# Nanobody designs against Cas2

The target is the CRISPR-associated endoribonuclease Cas2 from Gammaproteobacteria.

Target sequence: MAQPIIIYAVCFDISDDRIRRNVGKILLGYGDRVQESVFEIAVKTPYQLHQLIGQLRPLLEESDKLRFYRLCANCREQSHVIGEGRIADWPNAIIIC

Starting nanobody, numbered sequentially rather than by an antibody scheme: QVQLQESGGGLVQAGGSLRLSCAASGIISNVIYMAWYRQTPGKQRERIAIINSLGSTRYVDSVKGRFTISRDDAKNTMYLQMNSLIPEDTAVYYCNLAQRSGRDADEFWGRGTQVTVSS

Folding the sequences together gives this model.
């Protein structure tokens, strides 16, 4: 049975290579890199998202930018990709909008 | 310092099964994820399965439905159950662990275990 999950696109602008690498490894714990500065992640609850934000915030410098865009199932179905890949593909999950 | 030791590799006939184990030792805290990679000669190491600290798993398409990643937190051990093996699964399989260390995310690798699937 599929578990309910909440999916985000995570987009960032981080100039320091070490910080960017560390952020990427933490985000890989929640999802996958889909573009150089974009991850698609899944969390089971809003609390888990807040925990992730708490892990990331102290790594960032003042000029760094990091955004979470929530992706509901209908929004993902209406989204398009040019090139390789698919939008937020978690085939055994129930997506909460 | 974390050390990873793979075991369970070997020679198996096509259609057979193997279970790989990855035992983690050392100071293990704040694990972000554990993963299995594989590599054939002349190709880049490919992540085939990953399990995060929340228990969520993800697989590449070529192994979905055949391979299952799992972990036993009490033993600090991760497993890869490999069913319905085909000759294309022949590779060196590597265990991978990432954990949080202060402001850093540290990554560790095992030495690899050979899996050979004969036709």
């Amino acid at each position: 049975m599929a578990q309910p999950i909440i999916i985000y696109a995570v987009c960032f602008d981080i100039s320091d290579d070490r910080i960017r690498r560390n952020v990427g490894k933490i985000l890989l714990g929640y999802g996958d890199r889909v573009q150089e500065s974009v991850f698609e992640i899944a969390v089971k609850t809003p609390y888990q998202l807040h925990q992730l934000i708490g892990q990331l915030r102290p790594l960032l410098e003042e000029s760094d930018k990091l955004r979470f865009y929530r992706l509901c199932a209908n929004c993902r179905e209406q989204s398009h990709v040019i090139g390789e890949g698919r939008i937020a593909d978690w085939p055994n999950a129930i997506i909460i909008c | 310092q974390v050390q990873l030791q793979e075991s369970g590799g070997g020679l198996v006939q096509a259609g057979g099964s193997l279970r790989l184990s990855c035992a983690a030792s050392g100071i293990i805290s704040n694990v972000i994820y554990m993963a299995w990679y594989r590599q054939t000669p002349g190709k880049q190491r490919e992540r085939i399965a990953i399990i995060n600290s929340l228990g969520s798993t993800r697989y590449v398409d070529s192994v979905k439905g055949r391979f299952t990643i799992s972990r036993d937190d009490a033993k600090n051990t991760m497993y890869l159950q490999m069913n319905s093996l085909i000759p294309e699964d022949t590779a060196v399989y590597y265990c991978n662990l990432a954990q949080r260390s202060g402001r850093d995310a540290d990554e560790f690798w095992g030495r690899g275990t050979q899996v050979t699937v004969s036709s």

All structures and binding outcomes here are computed predictions, untested by experiment.

## The CDR2 and CDR3 contacts

Design 1 makes Leu54Ile and Ala105Arg in the starting nanobody. Leu54 rests on target Gln48, while Ala105 hydrogen-bonds through its backbone to target Asn22 and Lys25. The binder is predicted to hold the target far less firmly. No reliable pose emerges, though arginine beside Lys25 could be repelled.

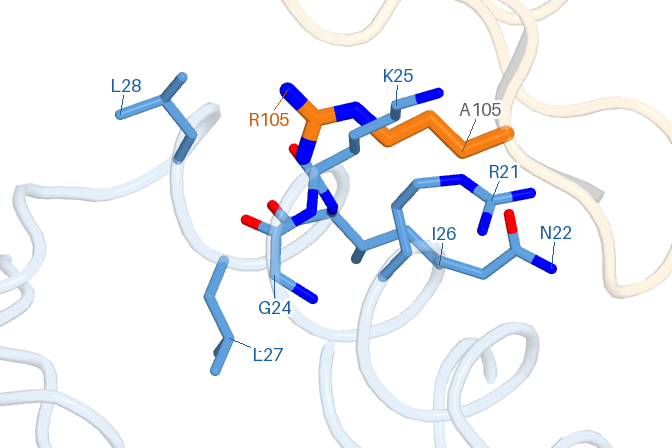
Ala105Arg, overlaid on the earlier pose near target Asn22 and Lys25, with the old side chain gray, the new one orange and target residues blue. Here and below, any dashes link polar atoms that lie close in one sampled model; some don't hold up in repeat predictions, and the text doesn't count them.

Design 2 combines Ile32Leu, Asn52Tyr, Ser56Ile and Arg58Lys. Originally, Ile32 touches target Ile26, Asn52 bonds to the Gly29 backbone, and Ser56 grazes Lys44. Arg58 pairs with target Asp32 and bonds to the Leu28 and Gly31 backbone. These changes seem to help greatly in the prediction, and this becomes the current lead.

The pose shifts, bringing Leu32 onto target Gly29. Tyr52 covers target Gly29, Tyr30, Gly31 and Trp90 and hydrogen-bonds to Asp32, with which Lys58 also pairs. Ile56 nestles against target Ile5, Ala42, Val43, Lys44 and Trp90. Broader nonpolar burial probably contributes, though no mutation is isolated.

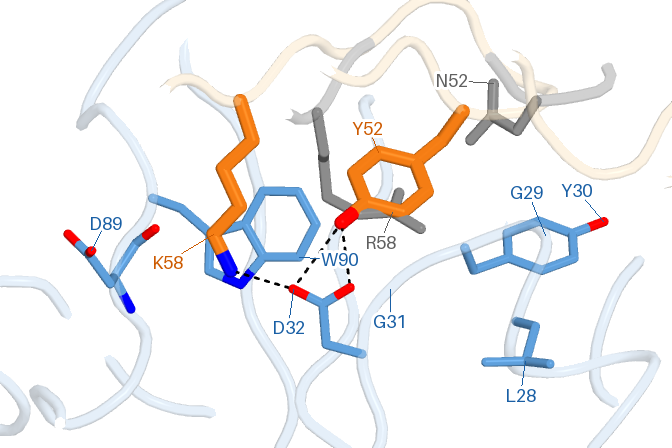
Arg58Lys and Asn52Tyr beside target Gly29, Asp32 and Trp90.

Design 3 tries Tyr52Val, Ser53Asn, Asp104Phe and Ala105Tyr. Tyr52 spans target Gly29 to Asp32, Ser53 bonds to the Gly29 backbone, and the CDR3 pair lies by Lys25. The result is much weaker predicted binding. In a shifted pose, Val52 reaches only Gly29 and Asn53 loses the backbone bonds. Phe104 finds target Arg18, Ile19, Asn22 and Leu59, apparently without compensating.

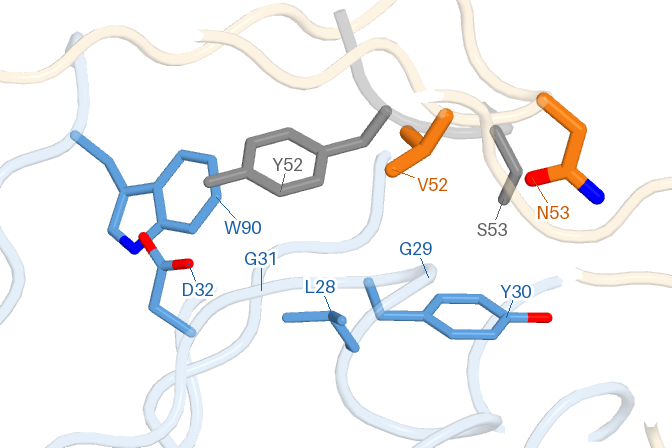
Tyr52Val and Ser53Asn near target Gly29, Tyr30 and Asp32.

Design 4 introduces Ser53Pro, Arg100Val, Arg103Ala and Asp104Arg. Ser53 bonds to target Gly29, Arg100 leans on Ile26, Arg103 lies near the like-charged Arg18, and Asp104 skims Lys25. Compared with the current lead, computed affinity drops sharply. The binder cannot be placed confidently. Proline lacks a backbone NH and may disrupt the Gly29 pairing, but the CDR3 mutations could also matter.

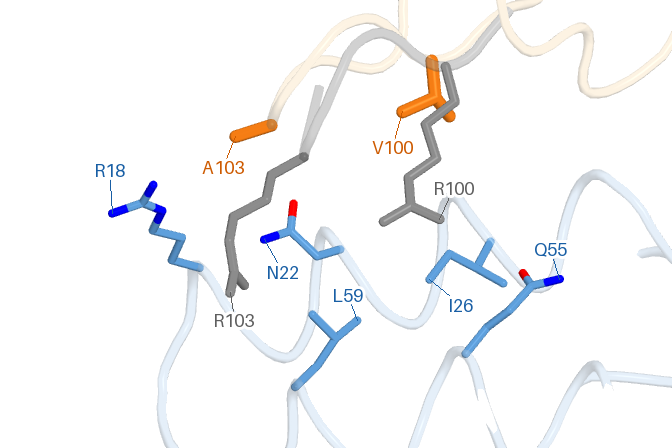
Arg103Ala and Arg100Val, overlaid on the earlier pose near target Arg18 and Ile26.

## Around target Leu28 and Gly29

Design 5 carries Leu32Tyr, Tyr33Arg, Tyr52Lys and Arg103Met. The outgoing Leu32 and Tyr52 touch target Gly29, Tyr33 touches Leu28, and Arg103 neighbors Arg18. Predicted recognition is much poorer. There is no dependable pose, but exchanging aromatic rings for positive charges plausibly suits this largely uncharged patch badly.

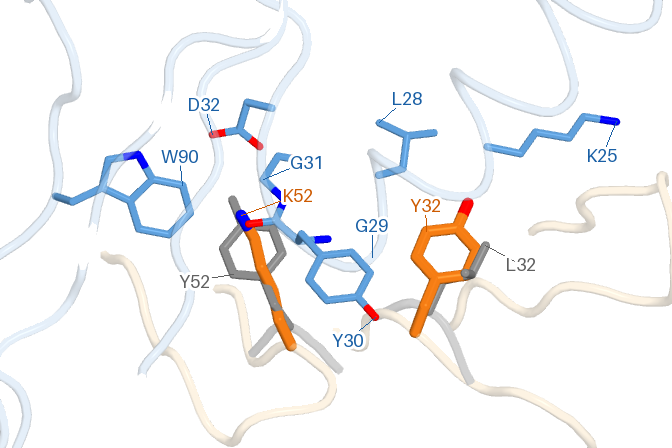
Tyr52Lys and Leu32Tyr, overlaid on the earlier pose around target Leu28, Gly29 and Trp90.

Design 6 pairs Tyr33Asn with Ser53Ile, replacing a ring against target Leu28 and a serine bonded to Gly29. The modelled interaction strengthens, making this the current lead. Asn33 hydrogen-bonds to the Leu28 backbone. Ile53 keeps the backbone-to-backbone bond with Gly29 while covering Gly29 and Tyr30, and binder Leu32 gains contact with Leu28. Either mutation could account for the gain.

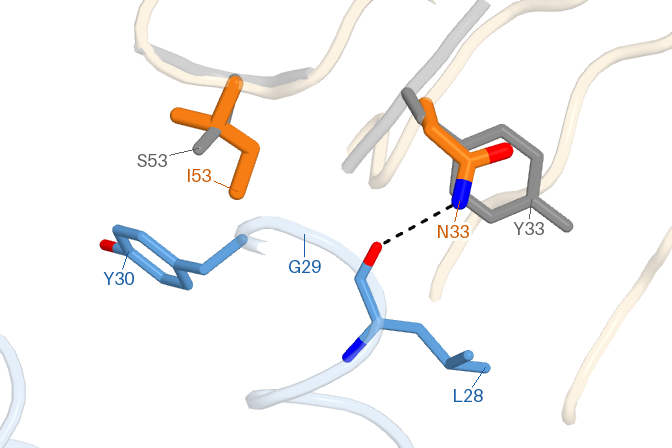
Ser53Ile and Tyr33Asn against target Leu28, Gly29 and Tyr30.

## CDR2 and the target strands

Design 7 makes Leu54Glu and Ile56Arg. Leu54 lies against target Tyr30, Val43 and Gln48, and Ile56 against Ile5, Ala42, Val43 and Lys44. The binder's predicted hold is far looser. No trustworthy pose results, probably because burying charges against these mostly nonpolar neighbors is costly.

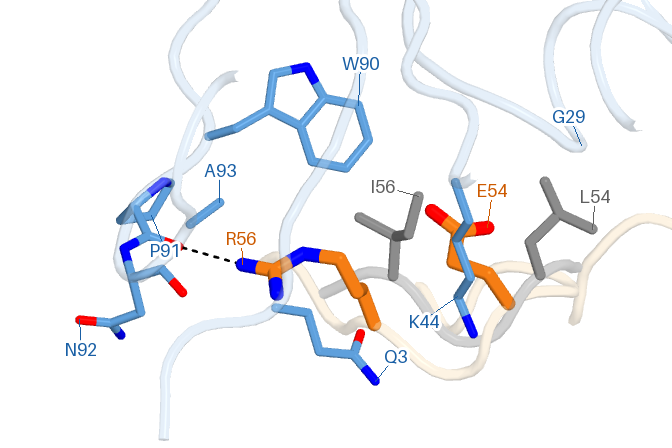
Ile56Arg and Leu54Glu with target Lys44 and Trp90.

Design 8 restores the starting CDR2 through Tyr52Asn, Ile53Ser, Ile56Ser and Lys58Arg. The outgoing residues cover target Gly29 to Asp32, Ala42 to Lys44, and Trp90. This appears to hurt predicted binding badly. The binder docks differently, with Asn52 and Arg58 regaining their backbone bonds while both serines scarcely reach the target. Those bonds seem a poor trade for the lost packing.

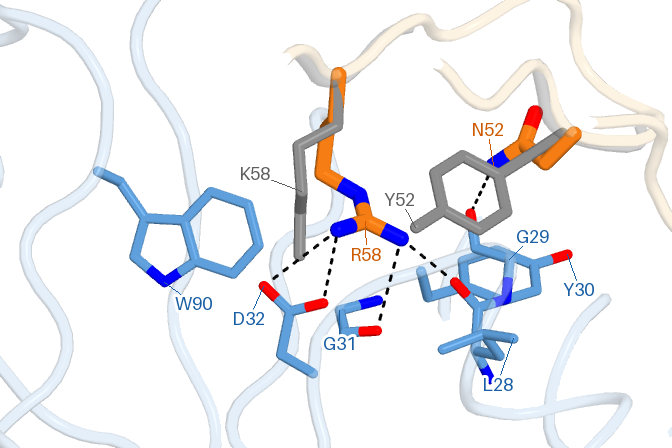
Lys58Arg and Tyr52Asn near target Gly29 and Asp32, with the old binder overlaid on the new pose.

Design 9 combines Tyr52Ala, Ile53Phe, Leu54Ile and Asp104Phe. The original CDR2 residues all touch target Tyr30, while Asp104 brushes Lys25. Much weaker binding is expected. The pose shifts, Ala52 touches only target Gly29, and both Ile54 and Ile56 lack contact with Val43. Phe104 again finds the Arg18 patch, which apparently cannot offset the thinner CDR2 interface.

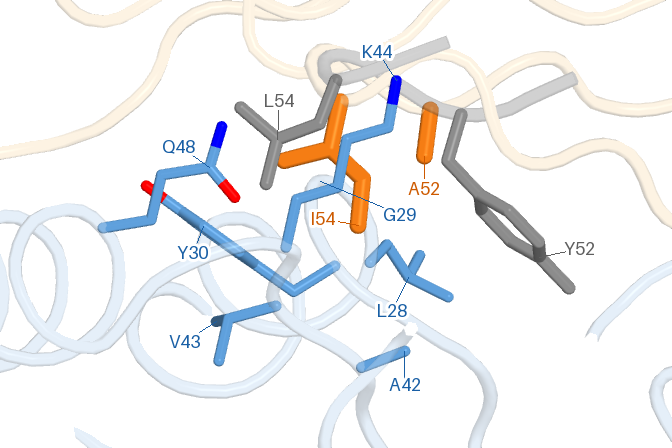
Leu54Ile and Tyr52Ala near target Gly29, Tyr30 and Val43.

Design 10 tries Asn33Leu and Ile56Phe. Asn33 bonds to the target's Leu28 backbone, and Ile56 sits by Ile5 and Ala42 to Lys44. Predicted affinity falls below the current lead's. Phe56 keeps those neighbors and adds Trp90. Leu33 touches target Leu28 and Gly29, but the hydrogen bond disappears and binder Leu32 loses both residues, which may explain the decline.

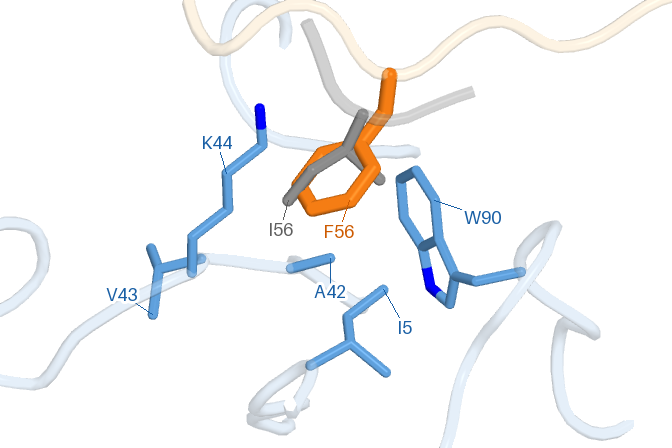
Ile56Phe among target Ile5, Val43 and Trp90.

## CDR1 and the target helix

Design 11 introduces Leu32Phe and Thr57Ile. Leu32 rests on target Lys25, Leu28 and Gly29, whereas Thr57 just grazes Trp90. Predicted recognition is essentially intact, and the current lead stays. Phe32 still covers Leu28 and Gly29, and Ile57 only skims target Pro91. Position 32 seems to accept a larger hydrophobic group.

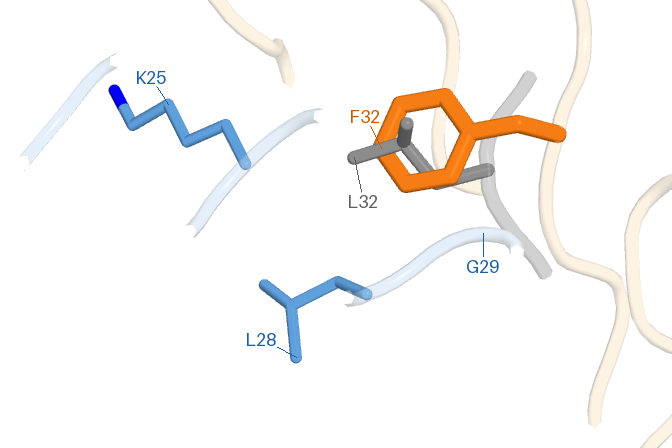
Leu32Phe over target Lys25, Leu28 and Gly29.

Design 12 pairs Leu32Arg, at the same helix contact, with Ile50Val, whose isoleucine hardly reaches target Asp32. The computed interaction weakens greatly. Arg32 touches only the like-charged target Lys25, and Val50 makes no stable contact. Lost cover over Leu28 and Gly29 is a likely cause, although Val50 might also alter support for CDR2.

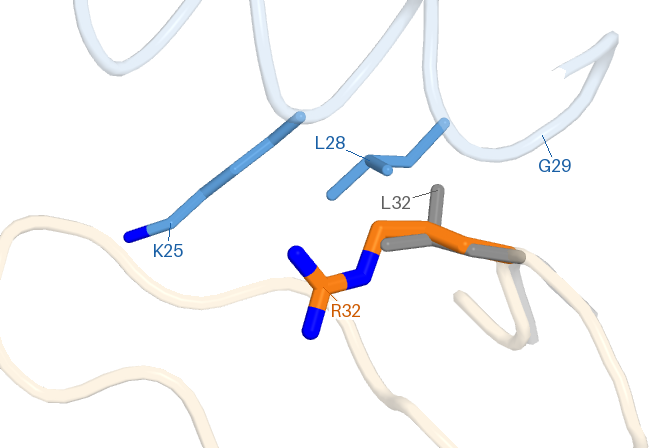
Leu32Arg beside target Lys25, Leu28 and Gly29.

## CDR2 between target Tyr30 and Trp90

Design 13 carries Leu54Ile, Ile56Val, Arg100Lys and Ala105Leu. Leu54 and Ile56 share target Val43, Arg100 leans on Lys25 and Ile26, and Ala105 grazes Lys25. The binder is predicted to hold less firmly. Val56 picks up target Trp90 but loses Ile5 and Val43, Ile54's backbone bond moves from Lys44 to Gln48, and binder Ile53 leaves Tyr30. Lys100 bonds to target Asn22 and Leu105 meets Leu28, so the loss may lie in CDR2's fit.

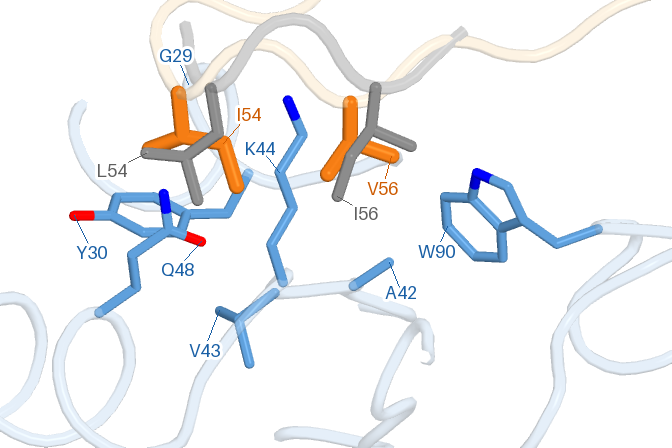
Leu54Ile and Ile56Val near target Tyr30, Val43 and Lys44.

Design 14 makes Tyr52Arg, Ile53Glu, Ile56Leu and Thr57Ile. Tyr52 and Ile53 cover target Gly29 and Tyr30, Ile56 meets Val43, and Thr57 brushes Trp90. The set seems very harmful in the prediction. Without a credible pose the cause is uncertain, though new charges over Gly29 and Tyr30 are suspect.

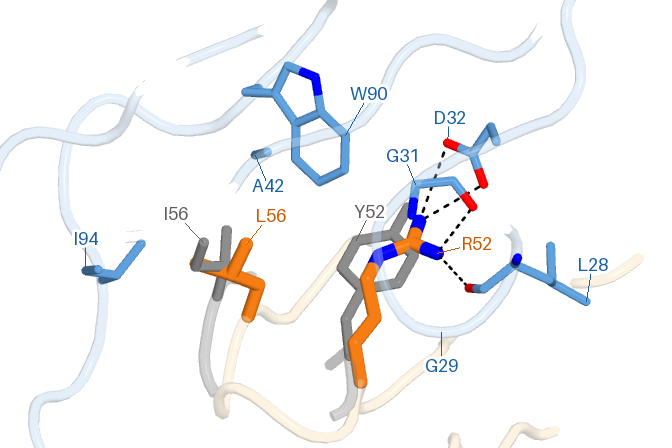
Tyr52Arg and Ile56Leu near target Gly29, Asp32 and Ala42.

Design 15 reverts only Tyr52Asn and Lys58Arg, whose outgoing residues both engage target Asp32 and Trp90. Predicted binding is far weaker. In a different pose, Asn52 reaches only Gly29, and Arg58 keeps the Asp32 salt bridge, but neither contacts Trp90. The pair therefore matters even with Ile53 and Ile56 present, though their individual shares remain unknown.

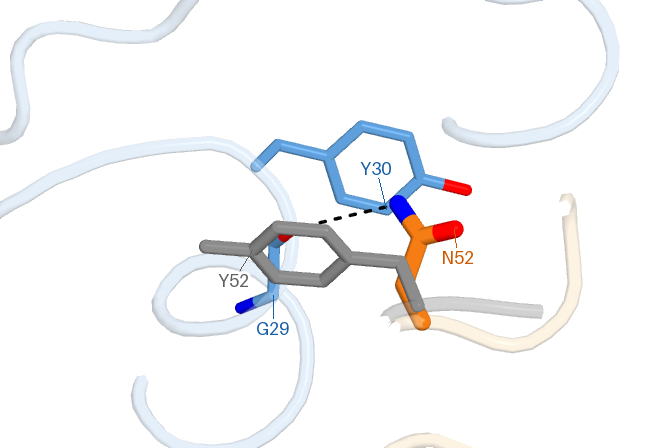
Tyr52Asn by target Gly29 and Tyr30, with the old binder overlaid on the new pose.

Design 16 combines Tyr52His with Ala105Tyr. Tyr52 extends from target Gly29 to Asp32 and Trp90, while Ala105 skims Lys25. Expected affinity suffers a large loss. His52 still covers Gly29 to Gly31 and bonds to the Gly31 backbone, but misses Asp32 and Trp90, suggesting that tyrosine's reach matters. Tyr105, now against target Lys25 and Leu28, could share responsibility.

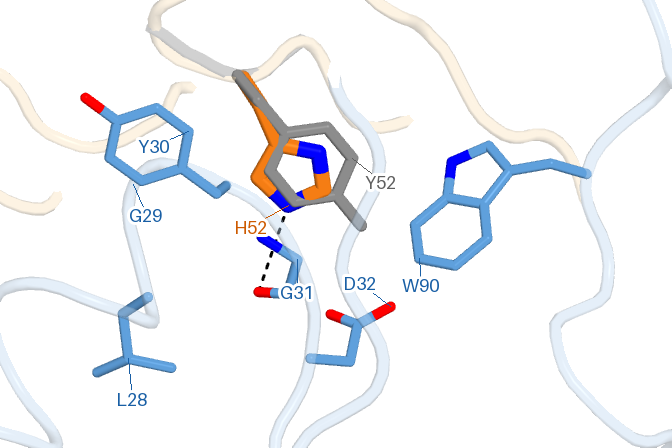
Tyr52His near target Gly31, Asp32 and Trp90.

Design 17 introduces Leu32Thr, Tyr52Thr, Lys58Leu and Ala105Tyr. Leu32 covers target Leu28 and Gly29, Tyr52 and Lys58 engage Asp32 and Trp90, and Ala105 lies near Lys25. Modelled recognition is much poorer. No convincing pose forms, perhaps because both CDR2 partners of Asp32 vanish along with considerable packing.

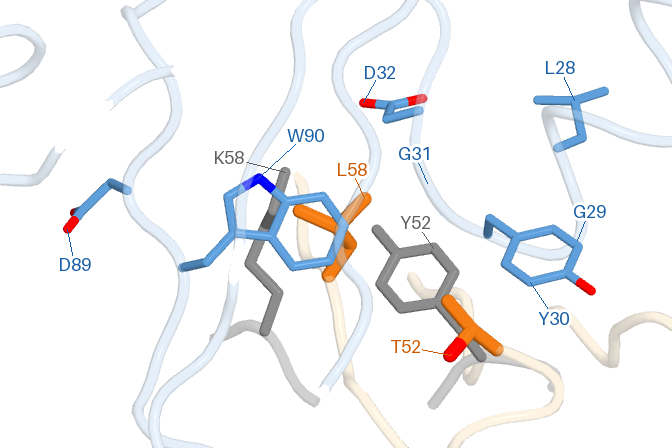
Tyr52Thr and Lys58Leu, overlaid on the earlier pose near target Asp32 and Trp90.

## The interface as a whole

Design 6 is the best overall, with a confidently modelled interface and far stronger predicted binding than the start. It carries Ile32Leu, Tyr33Asn, Asn52Tyr, Ser53Ile, Ser56Ile and Arg58Lys.

Its sequence: QVQLQESGGGLVQAGGSLRLSCAASGIISNVLNMAWYRQTPGKQRERIAIIYILGITKYVDSVKGRFTISRDDAKNTMYLQMNSLIPEDTAVYYCNLAQRSGRDADEFWGRGTQVTVSS

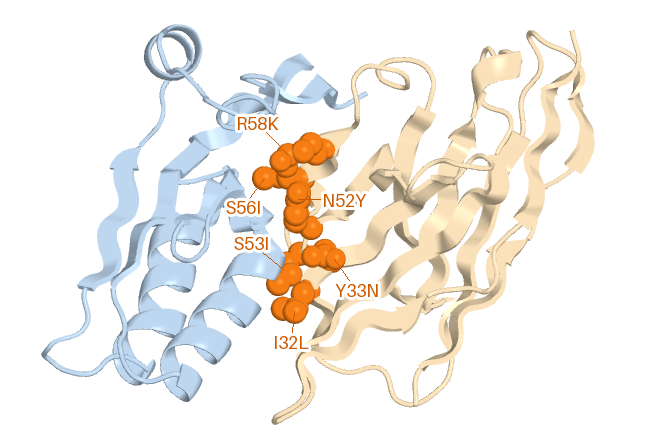
The final complex, with the target pale blue, the binder pale orange and side chains that differ from the start as orange spheres.

The predictions favor an interface carried by CDR2. Tyrosine at binder position 52 covers the target's glycine-rich stretch and reaches Asp32 and Trp90. Every design replacing it fares far worse, although always alongside other mutations. Isoleucine at 53, leucine at 54 and isoleucine at 56 supply nonpolar cover from target Gly29 and Tyr30 across to Val43 and Ile5, with backbone bonds to Gly29 and Lys44. Lys58 and framework Arg47 pair with target Asp32, while framework Asp61 and Lys64 pair with target Arg86 and Asp89, respectively.

In CDR1, the models favor leucine or phenylalanine at 32 and a small hydrogen-bonding residue, asparagine, at 33 facing the target's Leu28 backbone. They argue against charges at 32, 33, 52, 53, 54 or 56, shorter side chains at 52, and trading CDR2 packing for extra CDR3 contacts.